# A minibinder against a type III secretion chaperone

The target was a type III secretion system chaperone from Gammaproteobacteria. Its site combined a largely hydrophobic helical face, an adjoining strand and nearby loops.

Target sequence: MAGELENLLTQFAARWSLDELRPDEQNRYALVLDGDLRITLFQTGHQIYLEGHPGALAEDTRQAGEQLGDILRKHFAGLQTHEEVLSLDPASDDLLLFRGLSARTLDVTDLEKAIESFSNQLEFWKRELSSGPIRLAPLPMHIVFP

Starting minibinder, 91 residues: SLLALFREAAFEVFEEVLERLSSVLDALGRFLPKLKRASGKHSDDFPARLKRTFEEDLGDGTGNDDSREELLEFLEKLRKKFEEILYFLER

In silico complex, binder last:
């Protein structure tokens, strides 16, 4: 049951000619990609999670509130194109990016696509946080409305 | 706290998205006041209440089935995304 992620990561490592990925003491796997992107993978029950930390909000409460508004509007604007979820890690007060995948239906090709998409989103949010507040784009609801 | 600030911002943006959709659809215009009363509590059961409201007020239309189905799918994605954001905060 809980071996689905291990099997998938064995296949993934073989496909990419990587050394075997080994879990830490909490059965979490780490991938470090170009650009110092760190993606943590783990399985809880029948769900496989990808997790990353794009950065922290400003320490000033007013600036953090403005940052949050900007970030969340952009996050919802990607609703139709991105499955990743941007949230807050309550233990560290840092932003958190995650995505859950069903272990029962996931194959290695799907995992590769998920890792690629997640790394692109993690890089995007890292850049957004380091750029500081910028002029807000309108919500693209007109573009994505079905 | 920062958690409280984040939670409040998430609700505000979600309401903003619904308001923009309601400007397109008359049914959502009647819907939005119900959501504002519900969302002002920031309660743990809000996603479930939102799902019921969507199903009761929007799910029984007889108009253009393809356009209505696409809208309901979009609203369900929106609800699910919001639920995931809030769920992870309690982790």
């Amino acid at each position: 049951m809980a071996g689905e992620l291990e099997n998938l990561l064995t296949q993934f490592a073989a496909r990419w000619s990587l050394d075997e990925l080994r879990p830490d003491e909490q059965n979490r796997y780490a991938l470090v990609l170009d650009g110092d992107l760190r993606i943590t993978l783990f399985q809880t029950g029948h769900q496989i999670y990808l997790e990353g930390h794009p950065g922290a909000l400003a320490e000033d409460t007013r600036q953090a509130g403005e940052q949050l508004g900007d970030i969340l509007r952009k996050h919802f604007a990607g609703l139709q194109t991105h499955e990743e979820v941007l949230s807050l890690d309550p233990a560290s007060d840092d932003l958190l990016l995650f995505r859950g995948l069903s272990a029962r239906t996931l194959d290695v090709t799907d995992l590769e696509k998920a890792i690629e998409s997640f790394s692109n989103q993690l890089e995007f949010w890292k850049r957004e946080l380091s750029s500081g507040p910028i002029r807000l784009a309108p919500l693209p609801m007109h573009i994505v409305f079905p | 706290s920062l958690l409280a600030l984040f939670r409040e911002a998430a609700f505000e943006v979600f309401e903003e998205v619904l308001e923009r959709l309601s400007s397109v659809l008359d049914a959502l215009g009647r819907f939005l006041p119900k959501l504002k009363r519900a969302s002002g509590k920031h309660s743990d059961d809000f996603p479930a209440r939102l799902k019921r409201t969507f199903e009761e007020d929007l799910g029984d239309g007889t108009g253009n089935d393809d356009s209505r189905e696409e809208l309901l799918e979009f609203l369900e994605k929106l609800r699910k995304k919001f639920e995931e954001i809030l769920y992870f905060l309690e982790r």

Every structure and binding outcome here was computed, and none was measured.

Binder helix 1 initially lay along target Leu68, Leu72 and Phe76, while helix 4 ran from target Leu79 to the strand at Val85 to Leu88. Each variant was made from, and compared with, the best design so far. All substitutions were in the binder.

## The target strand and its neighbouring helix

Alanine 9 to valine with isoleucine 85 to glutamine was predicted to stabilize the complex, and both were kept. Val9 settled against target Leu68, which alanine had only grazed. Gln85 gave up contact with target Phe76 but retained the backbone hydrogen bond to Ser87 and added a bond to the Leu86 backbone. An amide plausibly suits an exposed strand edge, though either substitution could have mattered.

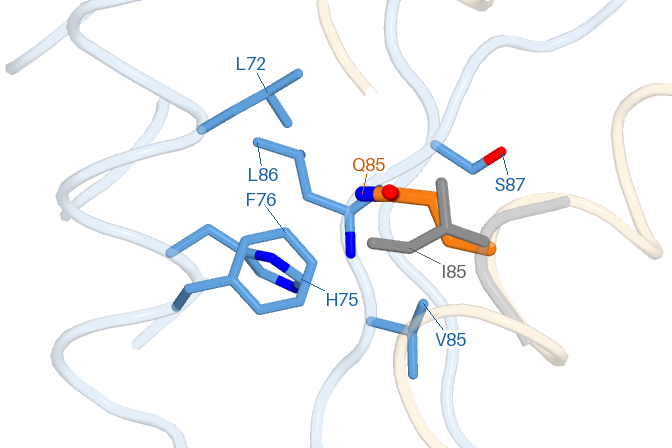
Isoleucine 85 to glutamine beside target Phe76, Leu86 and Ser87, with the old side chain gray, the new one orange and target residues blue. The close-ups each come from a single predicted structure, whose polar contacts are dashed; the text counts only contacts that most of the models share.

Lysine 81 to leucine, glutamate 84 to isoleucine and leucine 89 to isoleucine together scored far below that design and were dropped. The binder could not be placed reliably. Lys81 had donated hydrogen bonds to the backbone of target His82 and Glu84, which a leucine side chain cannot do, making it one suspect.

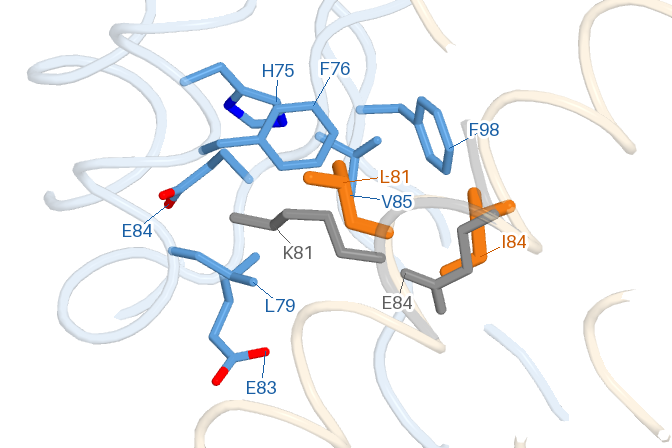
Lysine 81 to leucine and glutamate 84 to isoleucine near target His75, Glu84 and Val85.

A variant combining leucine 5 to glycine, phenylalanine 6 to alanine and phenylalanine 88 to methionine was predicted to bind far worse and was discarded. Its position was uncertain. Phe6 had nestled among target Leu68, Leu72, Leu88 and Leu95, so alanine probably left a cavity, while glycine may have loosened the helix.

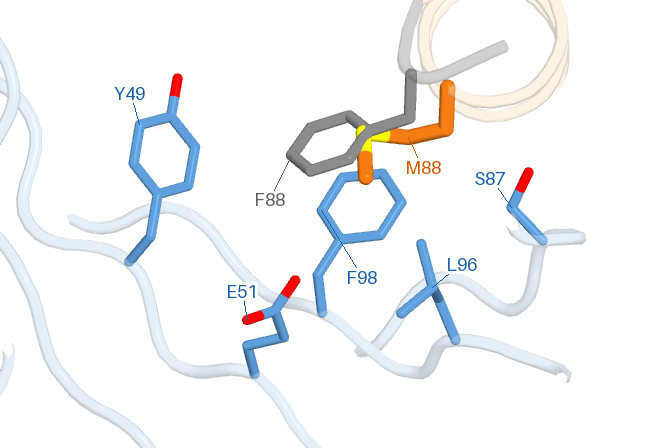
Phenylalanine 88 to methionine beside target Tyr49, Leu96 and Phe98.

Next came alanine 10 to tryptophan, valine 13 to glutamine, lysine 77 to asparagine and leucine 78 to tryptophan, which were predicted to destabilize the complex greatly and were not kept. No dependable arrangement emerged. Val13 and Leu78 had both rested against target Phe76, where added polarity or bulk may have fitted poorly.

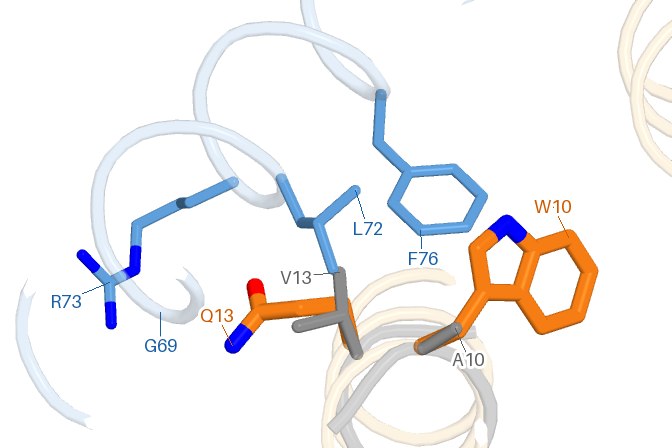
Valine 13 to glutamine and alanine 10 to tryptophan facing target Leu72, Arg73 and Phe76.

With leucine 5 to isoleucine, lysine 77 to valine, glutamine 85 to tyrosine and leucine 89 to arginine, the binder scored far below the best design so far and was set aside. Its placement was unresolved. Tyrosine might have crowded the strand, and arginine put a charge where leucine had met target Leu88.

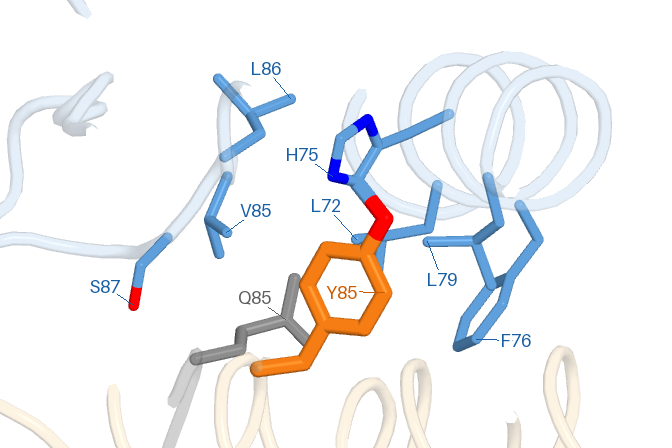
Glutamine 85 to tyrosine near target Phe76, Leu86 and Ser87.

## Charged and aromatic contacts

Lysine 81 to arginine, made alone, was predicted to bind better and was carried forward. Arginine preserved the bonds to the target's His82 and Glu84 backbone and also reached Glu83, although binder Lys77 lost its hydrogen bond to target Gln80. The broad guanidinium group probably suited this loop's carbonyls better than lysine's amine.

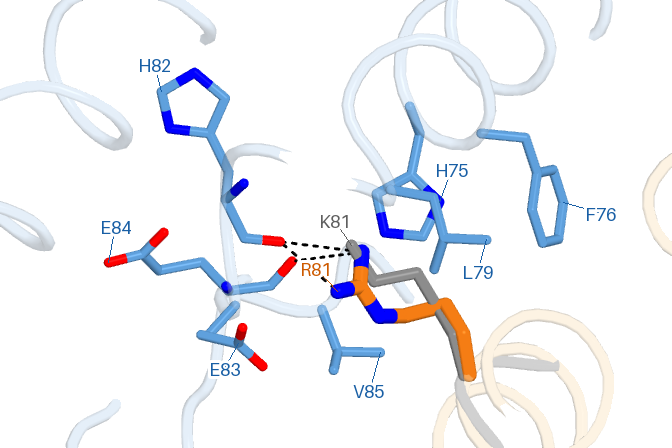
Lysine 81 to arginine among target His75, His82, Glu83 and Glu84.

Glutamate 16 to aspartate with phenylalanine 88 to isoleucine scored above the best design so far and replaced it. Asp16 maintained the salt bridge to target Arg73, while Ile88 still met target Phe98 but no longer Tyr49 or Leu96. These contacts did not explain the gain.

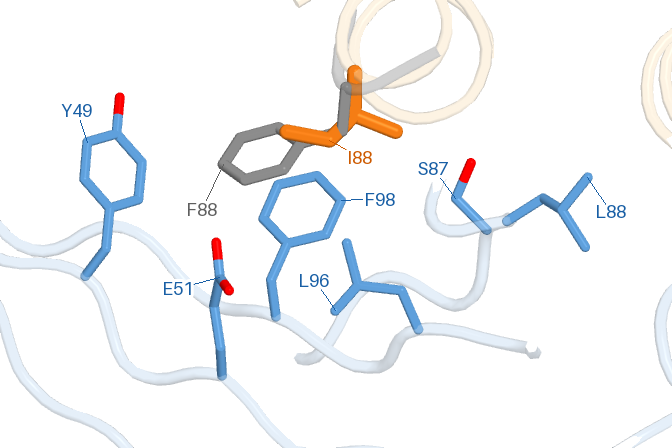
Phenylalanine 88 to isoleucine beside target Tyr49, Leu96 and Phe98.

Together, valine 13 to asparagine, lysine 77 to isoleucine, phenylalanine 82 to tryptophan and arginine 91 to leucine were predicted to destabilize the complex severely and were dropped. No trustworthy geometry resulted. Removing Arg91's salt bridges to target Glu51 and Asp89 could have contributed, as could a polar residue at position 13.

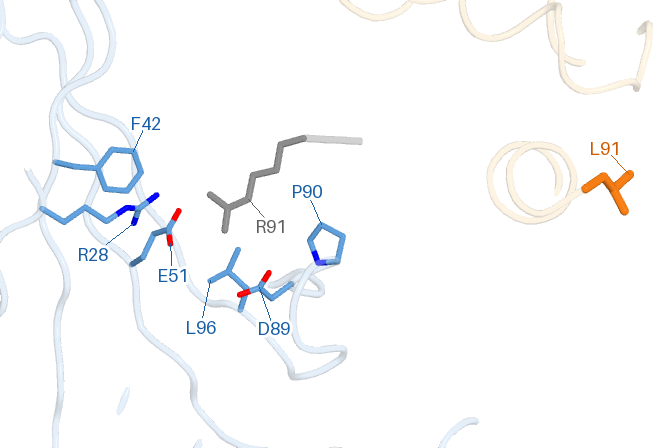
Arginine 91 to leucine near target Glu51 and Asp89, with the variant laid onto the earlier design's pose.

The single substitution phenylalanine 74 to arginine was predicted to bind far worse and was rejected. The ring had lain against target Leu79 and Gln80, and without it the binder had no well-defined position. This suggested that the patch favored an aromatic surface over a flexible, charged chain.

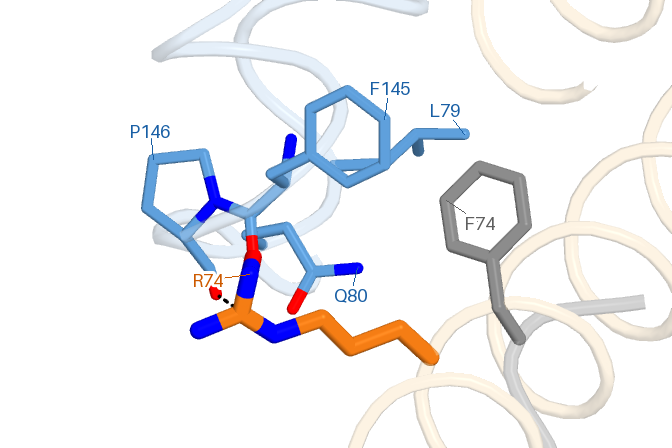
Phenylalanine 74 to arginine near target Leu79, Gln80, Phe145 and Pro146.

## The two ends of the interface

Leucine 2 to arginine, leucine 3 to valine and valine 24 to arginine were jointly predicted to stabilize the complex and were retained. Arg2 traded hydrophobic contact with target Leu57 and Leu88 for hydrogen bonds to the Ala58 and Glu59 backbone, and its own backbone bonded to target Asp93. Val3 reached target Pro90, and Arg24 brushed the target's C-terminus. The loops may have welcomed a polar partner, but no substitution was isolated.

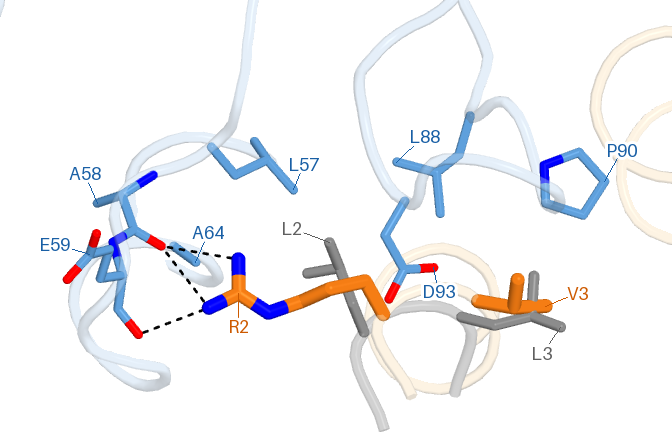
Leucine 2 to arginine and leucine 3 to valine beside target Ala58, Glu59, Pro90 and Asp93.

A variant with glutamate 8 to lysine, aspartate 16 back to glutamate, phenylalanine 74 to tyrosine and phenylalanine 82 to leucine scored above its parent and became the best design so far. Tyr74 stayed against target Leu79 and Gln80 and added a hydrogen bond to the Phe76 backbone. Glu16 lay along its salt-bridge partner, target Arg73, and binder Gln85 now touched target Phe76. Lys8 and Leu82 made no lasting contact. The new hydroxyl was a plausible contributor, though untested alone.

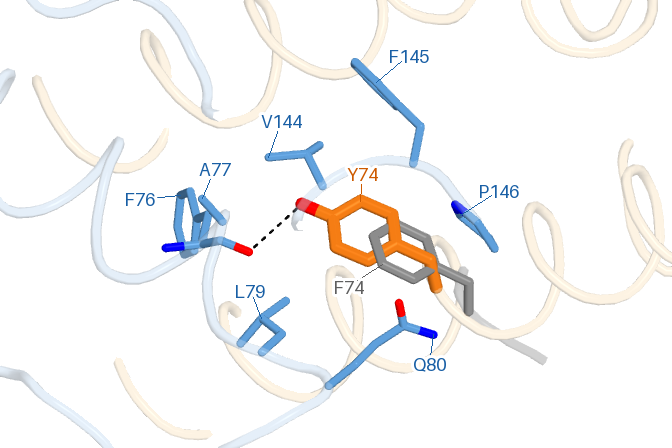
Phenylalanine 74 to tyrosine among target Phe76, Leu79, Gln80, Val144 and Pro146.

Leucine 21 to isoleucine with glutamate 56 to lysine left predicted binding about the same and was not adopted. Leu21 had only skimmed target Phe145, and neither new residue engaged the target, so little was apparently at stake.

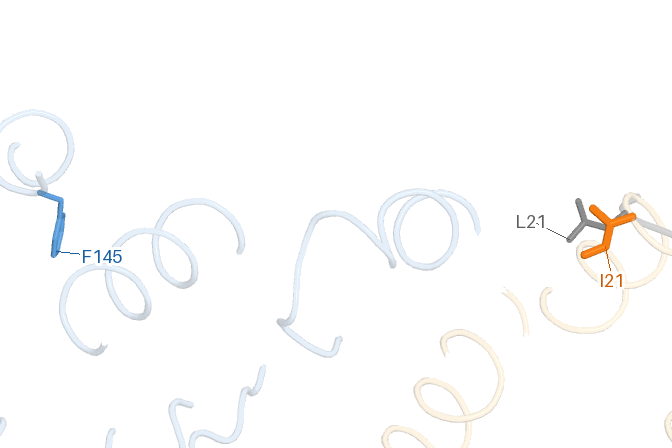
Leucine 21 to isoleucine near target Phe145.

## Around target Phe76 and the binder's outer surface

On its own, glutamine 85 to threonine was predicted to bind worse, so glutamine stayed. Threonine kept the bonds to target Leu86 and Ser87 but fell short of Phe76. Binder Tyr74 also lost its hydrogen bond, and binder Arg91 its salt bridge to target Asp89. Glutamine's length probably let it span strand and helix together.

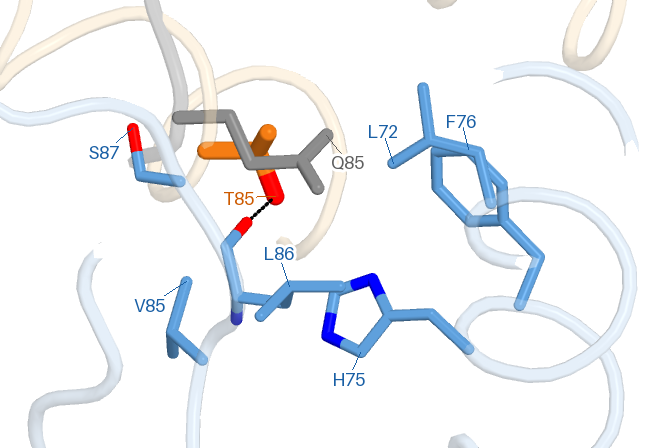
Glutamine 85 to threonine beside target Phe76, Leu86 and Ser87.

Phenylalanine 11 to leucine with glutamate 73 to arginine scored roughly level with the best design so far and was not kept. Consistent with that, neither binder position had a persistent target contact before or after.

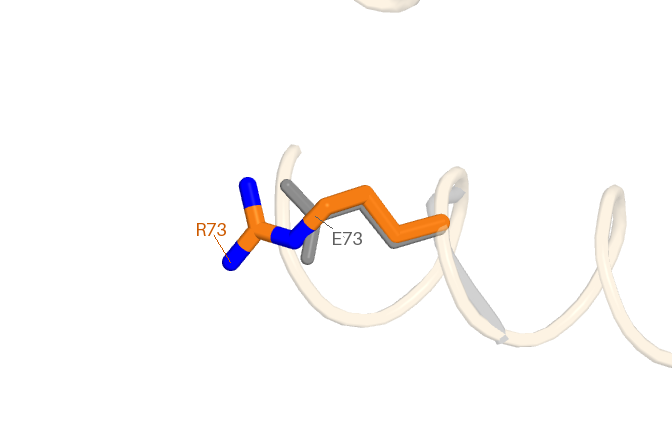
Binder glutamate 73 to arginine, with no target residue close enough to draw.

Serine 1 to threonine, valine 13 to alanine, tyrosine 74 to glutamine and leucine 89 to lysine were together predicted to destabilize the complex greatly and were discarded. Ala13 retained valine's partners. Gln74, however, lost the hydrogen bond and only grazed target Leu79 and Gln80, while Lys89 let go of target Leu88. Those losses seemed the likelier causes.

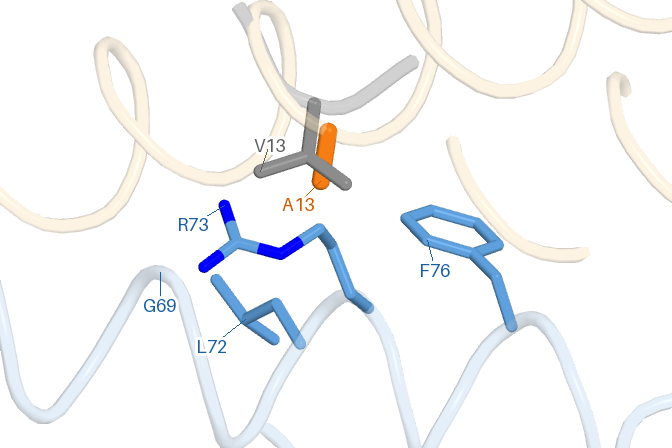
Valine 13 to alanine facing target Leu72, Arg73 and Phe76.

The combination of phenylalanine 14 to valine, arginine 68 to isoleucine and glutamate 83 to serine scored far below the best design so far and was dropped. Val14 met target Phe76 more fully, and the other two positions remained out of contact. Yet binder Arg2, Tyr74 and Arg81 lost hydrogen bonds to target Asp93, Phe76 and His75, respectively, perhaps because the helices shifted.

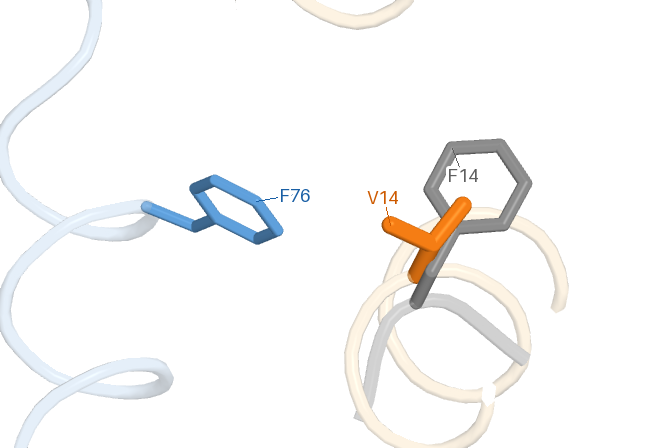
Phenylalanine 14 to valine beside target Phe76.

## The whole interface

The best design overall was the variant that introduced Tyr74, and it was predicted to bind far better than the start, with a confidently modelled interface. Its new residues were Arg2, Val3, Lys8, Val9, Arg24, Tyr74, Arg81, Leu82, Gln85 and Ile88.

Final sequence: SRVALFRKVAFEVFEEVLERLSSRLDALGRFLPKLKRASGKHSDDFPARLKRTFEEDLGDGTGNDDSREELLEYLEKLRKRLEEQLYILER

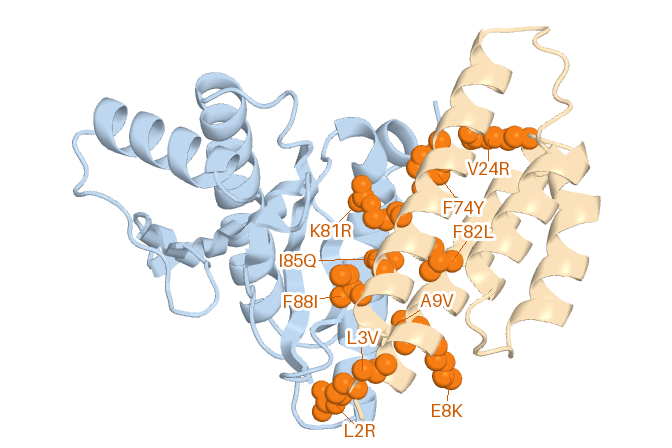
The final complex, with the target pale blue, the binder pale orange and side chains that differ from the start as orange spheres.

The predictions favored a hydrophobic core bordered by hydrogen bonds to the target's backbone. Single substitutions gave the clearest evidence: an aromatic ring rather than arginine at binder position 74, arginine over lysine at 81, and glutamine over threonine at 85.

Less directly, they favored hydrophobic binder residues at 5, 6, 9, 13 and 78 against the target helix, and at 88 and 89 against its strands. At the rim, the favored binder had Arg2 for loop carbonyls, an acid at 16 for target Arg73, and Arg91 for target Glu51 and Asp89. Variants that stripped, crowded or added polarity to the core fared poorly, as did one that changed binder Phe14, Arg68 and Glu83, so even residues with little target contact called for care.